# Shaping a minibinder against a bacterial acyl-CoA thioesterase

The surface this binder covers on its target, a bacterial acyl-CoA thioesterase, is the exposed edge of a β-strand, together with a neighboring helix and loops. The binder, an 85-residue miniprotein, lays one of its own strands along that edge. All structures and outcomes here come from computation, and none was measured in an experiment.

Target sequence: MSREAFRYSYPLRVRYSEIDGQGIVYNAHYMTYCDIATTEYMRALGIALDVETARASGADVHLVKATFEWKAPALADQELDILVRTERIGRSSLTLVIEIHPRDEDSLLLRSEIVYVYTDQTTRRSTPLPEDWIARIQAFDGVMASS

Starting binder: MRIISVDNSDLYGLTVTFQRRISFDDDDDRIQLTITITHGGSTKVATFQFDDDDDDDDDDDGDEEAEVEFKDDDGRRFRFRFFLR

Co-folded model of the target and the binder:
Amino acid sequence: MSREAFRYSYPLRVRYSEIDGQGIVYNAHYMTYCDIATTEYMRALGIALDVETARASGADVHLVKATFEWKAPALADQELDILVRTERIGRSSLTLVIEIHPRDEDSLLLRSEIVYVYTDQTTRRSTPLPEDWIARIQAFDGVMASS
Amino acid sequence: MRIISVDNSDLYGLTVTFQRRISFDDDDDRIQLTITITHGGSTKVATFQFDDDDDDDDDDDGDEEAEVEFKDDDGRRFRFRFFLR
Repeated sequence: MSREAFRYSYPLRVRYSEIDGQGIVYNAHYMTYCDIATTEYMRALGIALDVETARASGADVHLVKATFEWKAPALADQELDILVRTERIGRSSLTLVIEIHPRDEDSLLLRSEIVYVYTDQTTRRSTPLPEDWIARIQAFDGVMASS
Repeated sequence: MRIISVDNSDLYGLTVTFQRRISFDDDDDRIQLTITITHGGSTKVATFQFDDDDDDDDDDDGDEEAEVEFKDDDGRRFRFRFFLR
């Protein structure tokens, strides 16, 4: 596991409202951190995951699998690097890997894997990923699309 | 989907996997949520099933909740409450 595997990092500072009575980040907020970083990662690639874009295309991504491994706590006012990369591009699916580290450190606080499926909003069935999404992800992370 | 409560002192070394599978039948759709929790050498799997039919239940809370309790080999309790969307 190495930070060198990631080309995208989202900086985030832990806010006081996110701290429990023991002085560490409330567990649910780690999932929120992953969601924020994923959205910003996709936006940096030119892929909008907002409601207006989903309405216009008639399709949206739906989370079908998420794994979270809690390794160590994030602390009050700590600066974090939330690293995101695409591990796999399927016909209709994307697999992202996320790691949370203290800013500029190799120690791991959390690892996550998230699988999205691009889904037609009317039929509720999977639909192929947009070709421009695939091209943008491949250009950034160099991952090969699966047939 | 989010976790509402877990004891932070018992969190580390914990792995949680959420997996949602949607089955389409001629008559109705079914949503299956599988939650796998692993801590140390102990693993628990919990499965929830939801019918996605059109019998006027779209005004139901809009949020589905699931609760899973997991007890590791040392007797420590983890309680997860999830919002399902």

Each variant is made from the current lead, the best design so far, and compared with it.

## 1. Leu11 and Val16

Is the target predicted to be bound less tightly after L11M+V16I? No, about equally tightly. The binder's Met11, in a loop, rests against the target's Asn27 and Trp70 as leucine does. Ile16, on the pairing strand, keeps valine's backbone hydrogen bond to the target's Phe68 and its contact with Trp70. Similar hydrophobic side chains seem to do the same job, and the starting design remains the current lead.

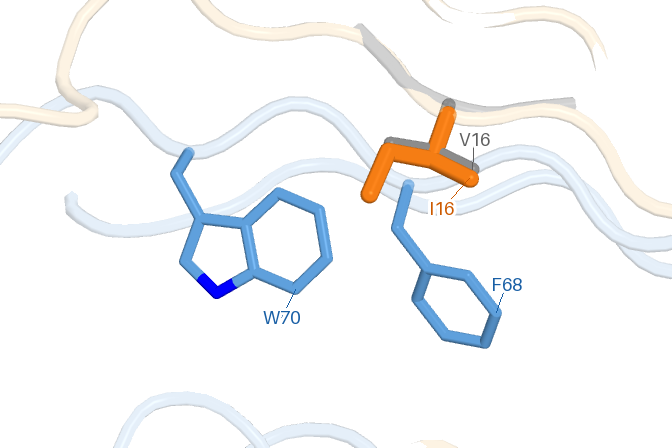
V16I beside the target's Phe68 and Trp70, with the old side chain gray, the new one orange and target residues blue. Throughout, dashed lines are the polar contacts of just the one model drawn; the text goes by what most predictions agree on, which may be fewer bonds.

## 2. Val16

Would the binder be expected to bind better or worse after V16F? Neither, it should be similar. The ring keeps valine's contacts with the target's Phe68 and Trp70, so there appears to be room for it. Nearby, the binder's Phe18 trades packing against the target's Met31 and Phe68 for Leu63.

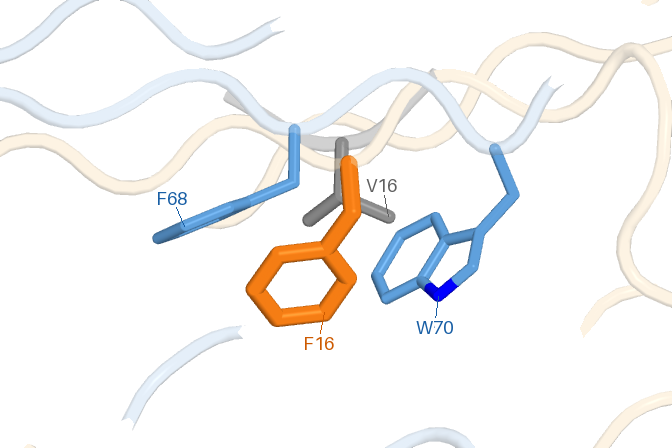
V16F with the target's Phe68 and Trp70.

## 3. Val6 and Asn8

Does V6Q+N8R make the modelled binder stickier to the target? No, about equally sticky. The binder's Val6 and Asn8 only graze the target near Asn27. Gln6 makes no lasting contact and Arg8 merely brushes Asn27, so little is gained or lost.

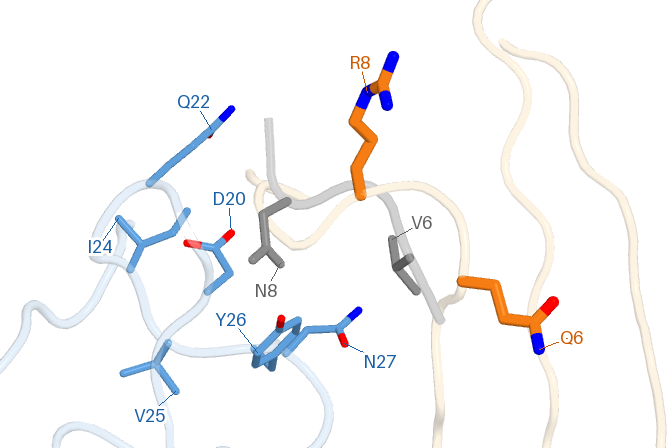
V6Q+N8R near the target's Ile24, Tyr26 and Asn27.

## 4. Leu11

Is the predicted hold on the target looser after L11Y? No, it is about as tight. The binder's Tyr11 stays against the target's Trp70 and exchanges Asn27 for Ile24. This loop position seems to accept aliphatic and aromatic side chains alike.

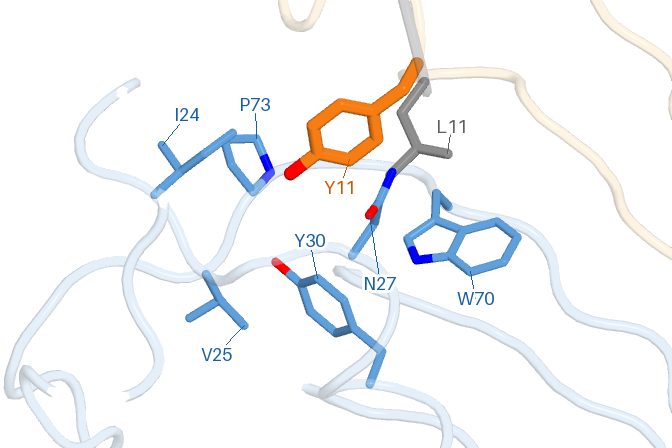
L11Y among the target's Ile24, Asn27 and Trp70.

## 5. Thr17

Would predicted binding be better or worse after T17H? Worse. On the binder's pairing strand, Thr17 lies against the target's Lys65 and hydrogen-bonds to Thr67. Histidine keeps both and adds a hydrogen bond to the backbone of Ala66, so the contacts do not explain the decline. Threonine's natural preference for β-strands may matter. The swap is dropped.

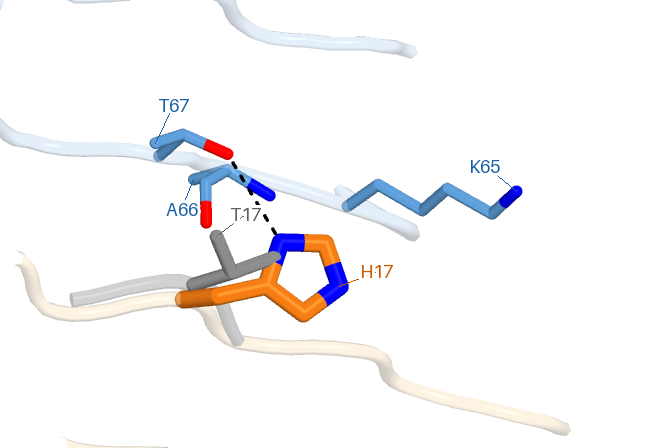
T17H opposite the target's Lys65, Ala66 and Thr67.

## 6. Arg2

Is R2M predicted to make the binder stickier? No, about equally sticky. Arg2, on the binder's first strand, just skims the target's Met31, whereas methionine settles against Phe68. The binder's Ile4 picks up the target's Met31 and Phe68, but its Ile3 and Phe18 lose Met31. The packing looks rearranged more than enlarged.

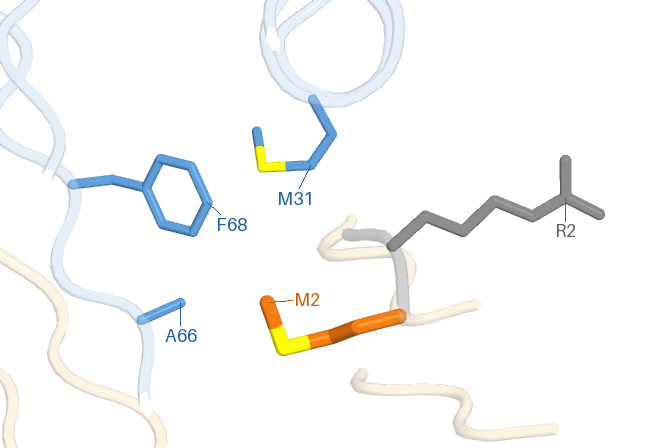
R2M near the target's Met31, Ala66 and Phe68.

## 7. Ile4 and Asn8

Should we expect the target to be bound less tightly after I4H+N8Q? No, equally tightly. The binder's His4 is as peripheral as the isoleucine it replaces. Gln8 now leans on the target's Tyr26, and the binder's Tyr12 gains a hydrogen bond to the target's Tyr30, yet these additions bring no clear benefit.

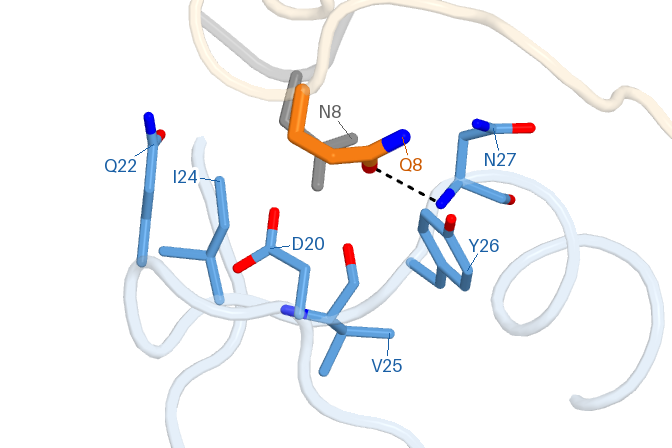
N8Q near the target's Ile24, Tyr26 and Asn27.

## 8. Gly13 and Val16

Would the modelled binder bind better or worse after G13L+V16Q? Far worse. The binder's Gly13 and Val16 form backbone hydrogen bonds with the target's Trp70 and Phe68, respectively, but the variant cannot be placed reliably on the target. Leucine may crowd a spot suited to glycine, or polar glutamine may sit badly against Trp70. Neither swap can be blamed alone, and both are discarded.

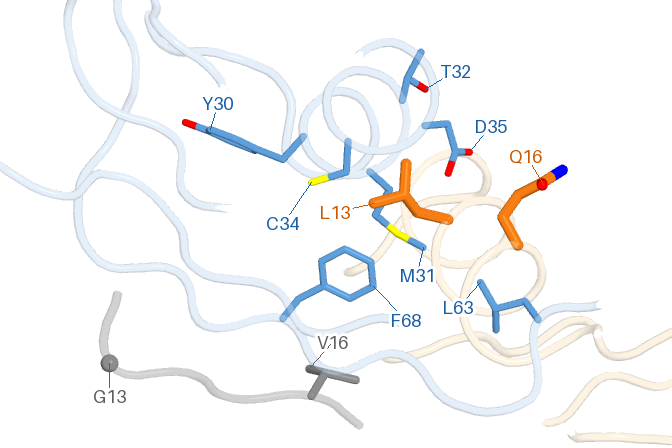
G13L+V16Q laid onto the earlier design's pose, with target residues including Met31, Leu63 and Phe68.

## 9. Leu14 and Val16

Does L14F+V16Y increase the binder's predicted stickiness? No, it is less sticky. Both binder positions keep their backbone hydrogen bonds, and Tyr16 still meets the target's Trp70, but Phe14 loses leucine's packing against that ring. Since phenylalanine alone is tolerated at 16, the cost could come from Phe14, the tyrosine hydroxyl or two bulky rings together. Neither swap is kept.

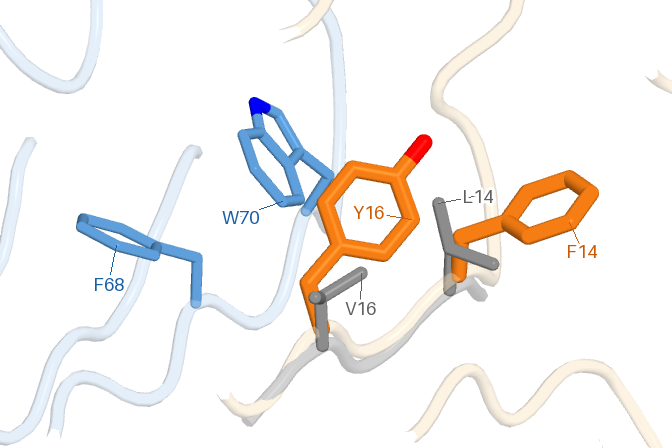
L14F+V16Y beside the target's Phe68 and Trp70.

## 10. Phe18

Will the target be bound less tightly in the model after F18Y? No, about equally tightly. The binder's Tyr18 keeps the backbone hydrogen bond to the target's Ala66 but gives up phenylalanine's packing against Met31, Ala66 and Phe68. That this costs so little suggests the original ring contributes only modestly.

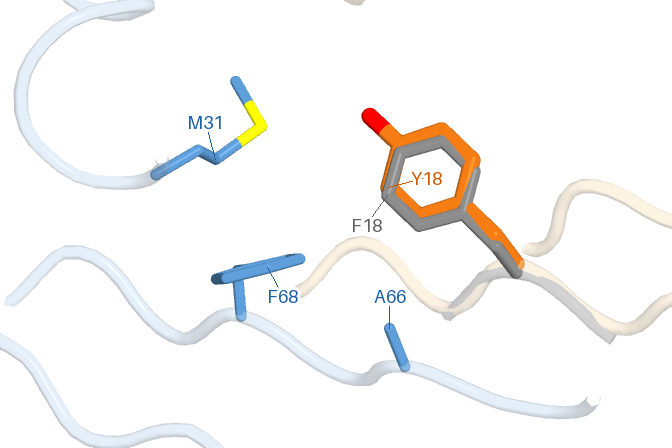
F18Y by the target's Met31, Ala66 and Phe68.

## 11. Asn8 and Arg20

Would the binder be predicted to bind better or worse after N8M+R20N? Worse. The binder's Met8 gains contact with the target's Asn27, and Asn20 retains arginine's hydrogen bonds to the backbone of the target's Leu63 and Val64. The contacts offer no explanation. Other variants tolerate changes at 8, which casts suspicion on R20N without proving it responsible. The current lead stands.

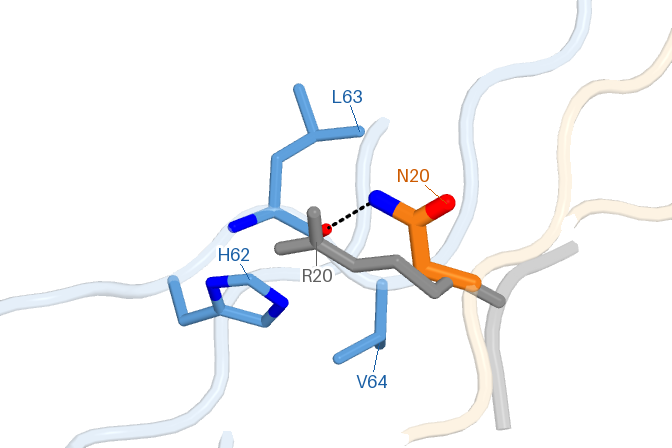
R20N alongside the target's His62, Leu63 and Val64.

## 12. Val16

Is the binder expected to be stickier after V16R? No, far less sticky. Valine pairs with the target's Phe68 and nestles against Trp70, while with arginine no dependable binding pose emerges. A charged side chain is probably hard to accommodate in this aromatic setting, where valine, isoleucine and phenylalanine all fit. Val16 stays.

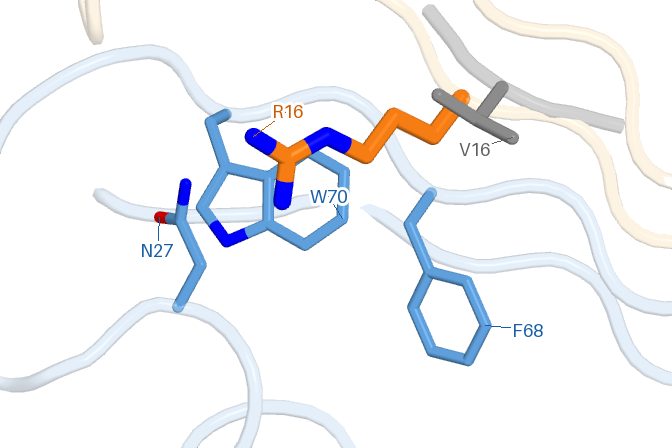
V16R with the target's Asn27, Phe68 and Trp70.

## 13. Phe18

Is the target predicted to be held less tightly after F18M? No, far more tightly. The binder's Met18 still packs against the target's Met31 and Phe68, and keeps the backbone bond to Ala66 though not the packing there. The binder's Met1 now lies along the target's Leu63, Val64 and Lys65, while its Leu14 stops packing against Trp70. Flexible methionine may fit this hydrophobic patch better than a rigid ring and let the binder's N-terminus settle. This variant becomes the current lead.

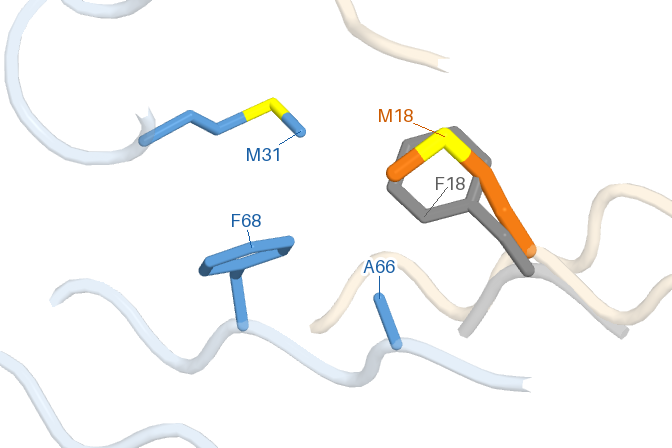
F18M against the target's Met31, Ala66 and Phe68.

## 14. Ser9

Would computed binding be better or worse after S9K? Neither, it should be similar. In the binder's loop, serine's hydrogen bond to the target's Gln22 gives way to a salt bridge from lysine to Asp20. One polar contact replaces another, apparently at even value, and Ser9 stays.

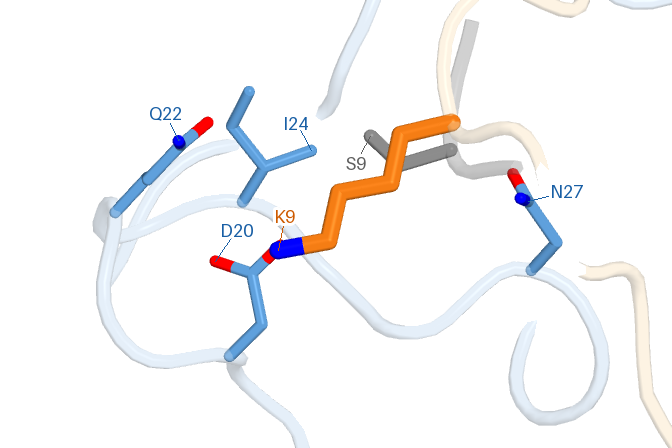
S9K near the target's Asp20 and Gln22.

## 15. Met18 and Gln19

Does M18I+Q19N make the modelled binder stickier? No, far less sticky. The binder's Ile18 keeps its backbone bond but no longer packs against the target's Met31 and Phe68, and the shorter Asn19 only grazes Lys65, where glutamine rests. The binder's Met1 also leaves the target strand. Branched isoleucine may lack methionine's reach, though either swap could be at fault. Both are dropped.

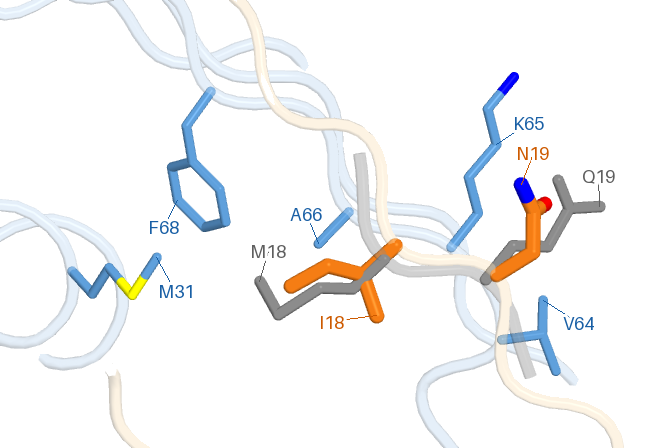
M18I+Q19N with the target's Met31, Lys65 and Phe68.

## 16. Met18 and Asp53

Is the predicted grip on the target weaker after M18E+D53H? Yes, far weaker. The binder's Glu18 loses the packing against the target's Met31 and Phe68, and the binder's Met1 shifts there from the target's Leu63, Val64 and Lys65. Position 53 has no lasting target contact before or after, so a carboxylate beside a hydrophobic patch is the likelier cause. The current lead is unchanged.

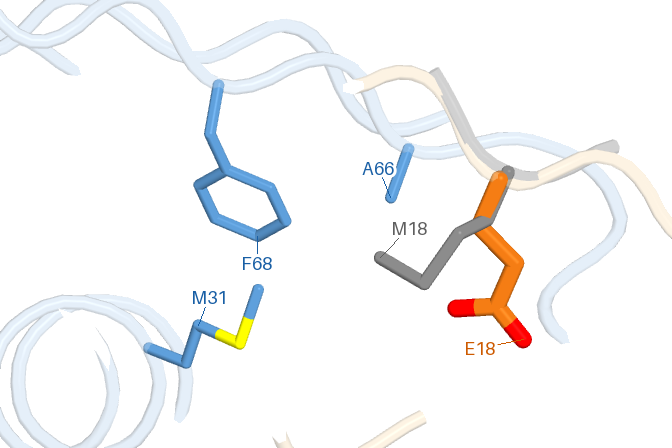
M18E by the target's Met31, Ala66 and Phe68.

## 17. Ile3 and Gln19

Should the binder be expected to bind better or worse after I3W+Q19L? Far worse. In the current lead, Ile3 bridges the target's Met31 and Trp70, but tryptophan keeps only Met31. The binder's Leu19 scarcely reaches the target's Lys65, and Met1 again loses the target strand. Too much bulk at 3, the loss of Gln19 or both may be responsible, and neither swap is kept.

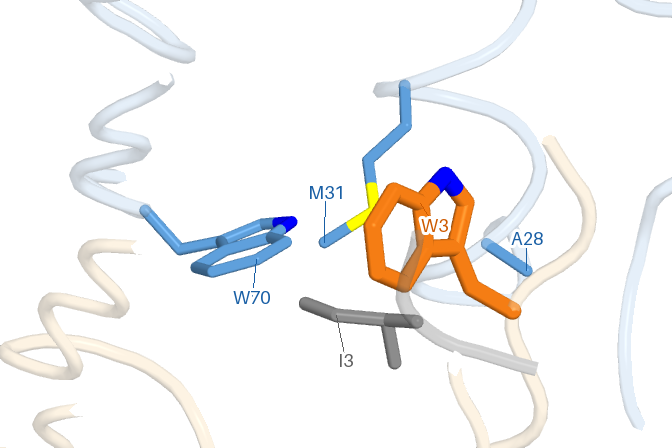
I3W near the target's Ala28, Met31 and Trp70.

## 18. Ile3 and Ile4

Is I3L+I4L predicted to make the binder stickier? No, about equally sticky. The binder's Leu3 keeps the target's Trp70 but lets go of Met31, and position 4 still only brushes Ala28. Side chains of the same size and chemistry seem interchangeable here, and the isoleucines stay.

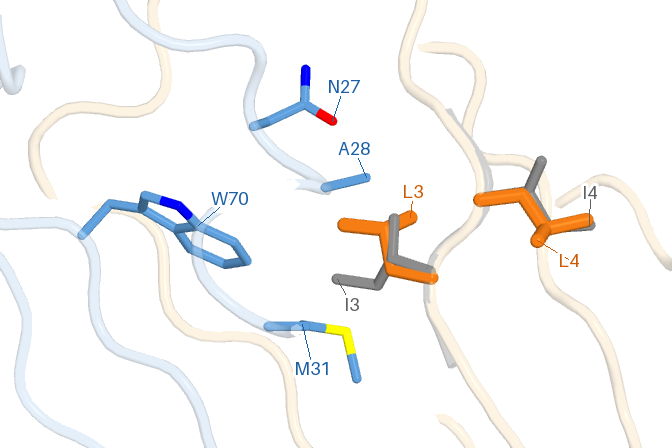
I3L+I4L near the target's Ala28, Met31 and Trp70.

## 19. Tyr12 and Ile22

Will the modelled target be bound less tightly after Y12V+I22R? No, more tightly. The binder's Val12 keeps tyrosine's contacts with the target's Lys71 and Ala72 while losing Trp70 and Pro73. Arg22 packs against the target's Arg124 despite their like charges, where isoleucine makes no lasting contact. The binder's Arg2 also gains a hydrogen bond to the backbone of the target's Ala28. Arginines can stack, which may help, but neither swap can take the credit alone. Both enter the current lead.

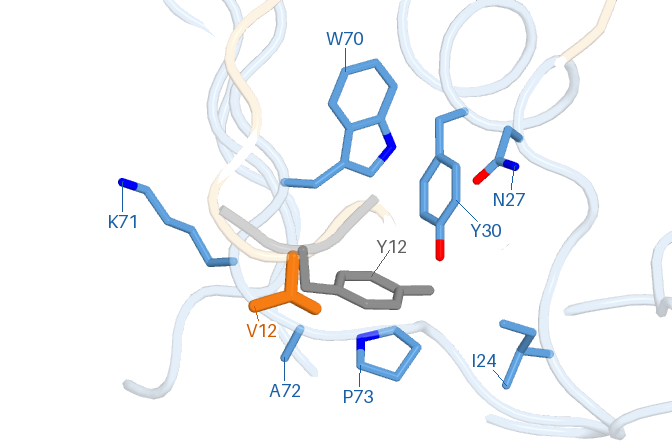
Y12V near the target's Trp70, Lys71, Ala72 and Pro73.

## What this target wants

The best design overall carries F18M+Y12V+I22R and is predicted to bind far better than the starting one.

Final binder: MRIISVDNSDLVGLTVTMQRRRSFDDDDDRIQLTITITHGGSTKVATFQFDDDDDDDDDDDGDEEAEVEFKDDDGRRFRFRFFLR

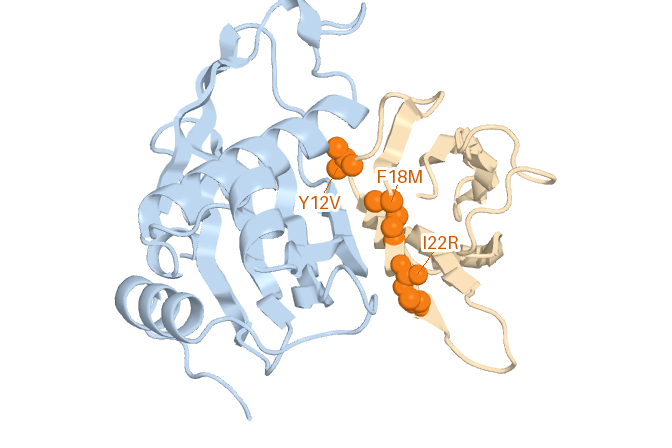
The final complex, with the target pale blue, the binder pale orange and side chains that differ from the start as orange spheres.

The predictions favor an intact strand pairing, with backbone hydrogen bonds from binder positions 13, 14, 16, 18 and 20 to the target's edge between Val64 and Trp70. Around it, they favor hydrophobic side chains against the target's Met31, Phe68 and Trp70: flexible methionine at binder position 18, valine or a similarly nonpolar residue at 16, isoleucine or leucine at 3, and any of leucine, methionine or tyrosine at 11. The binder's Met1 lies along the target strand in the best designs, and threonine is preferred to histidine at 17.

At the rim of the final model, the binder's Arg2 forms a salt bridge with the target's Asp35, while its Asp29 and Asp52 pair with the target's Arg124. Val12 and Arg22 are favored as a pair, and the binder's Gly13, Leu14, Gln19 and Arg20 are safest left alone.

The predictions argue most clearly against arginine at binder position 16. On the weaker evidence of paired swaps, they also discourage glutamine there, isoleucine or glutamate at 18, and tryptophan at 3.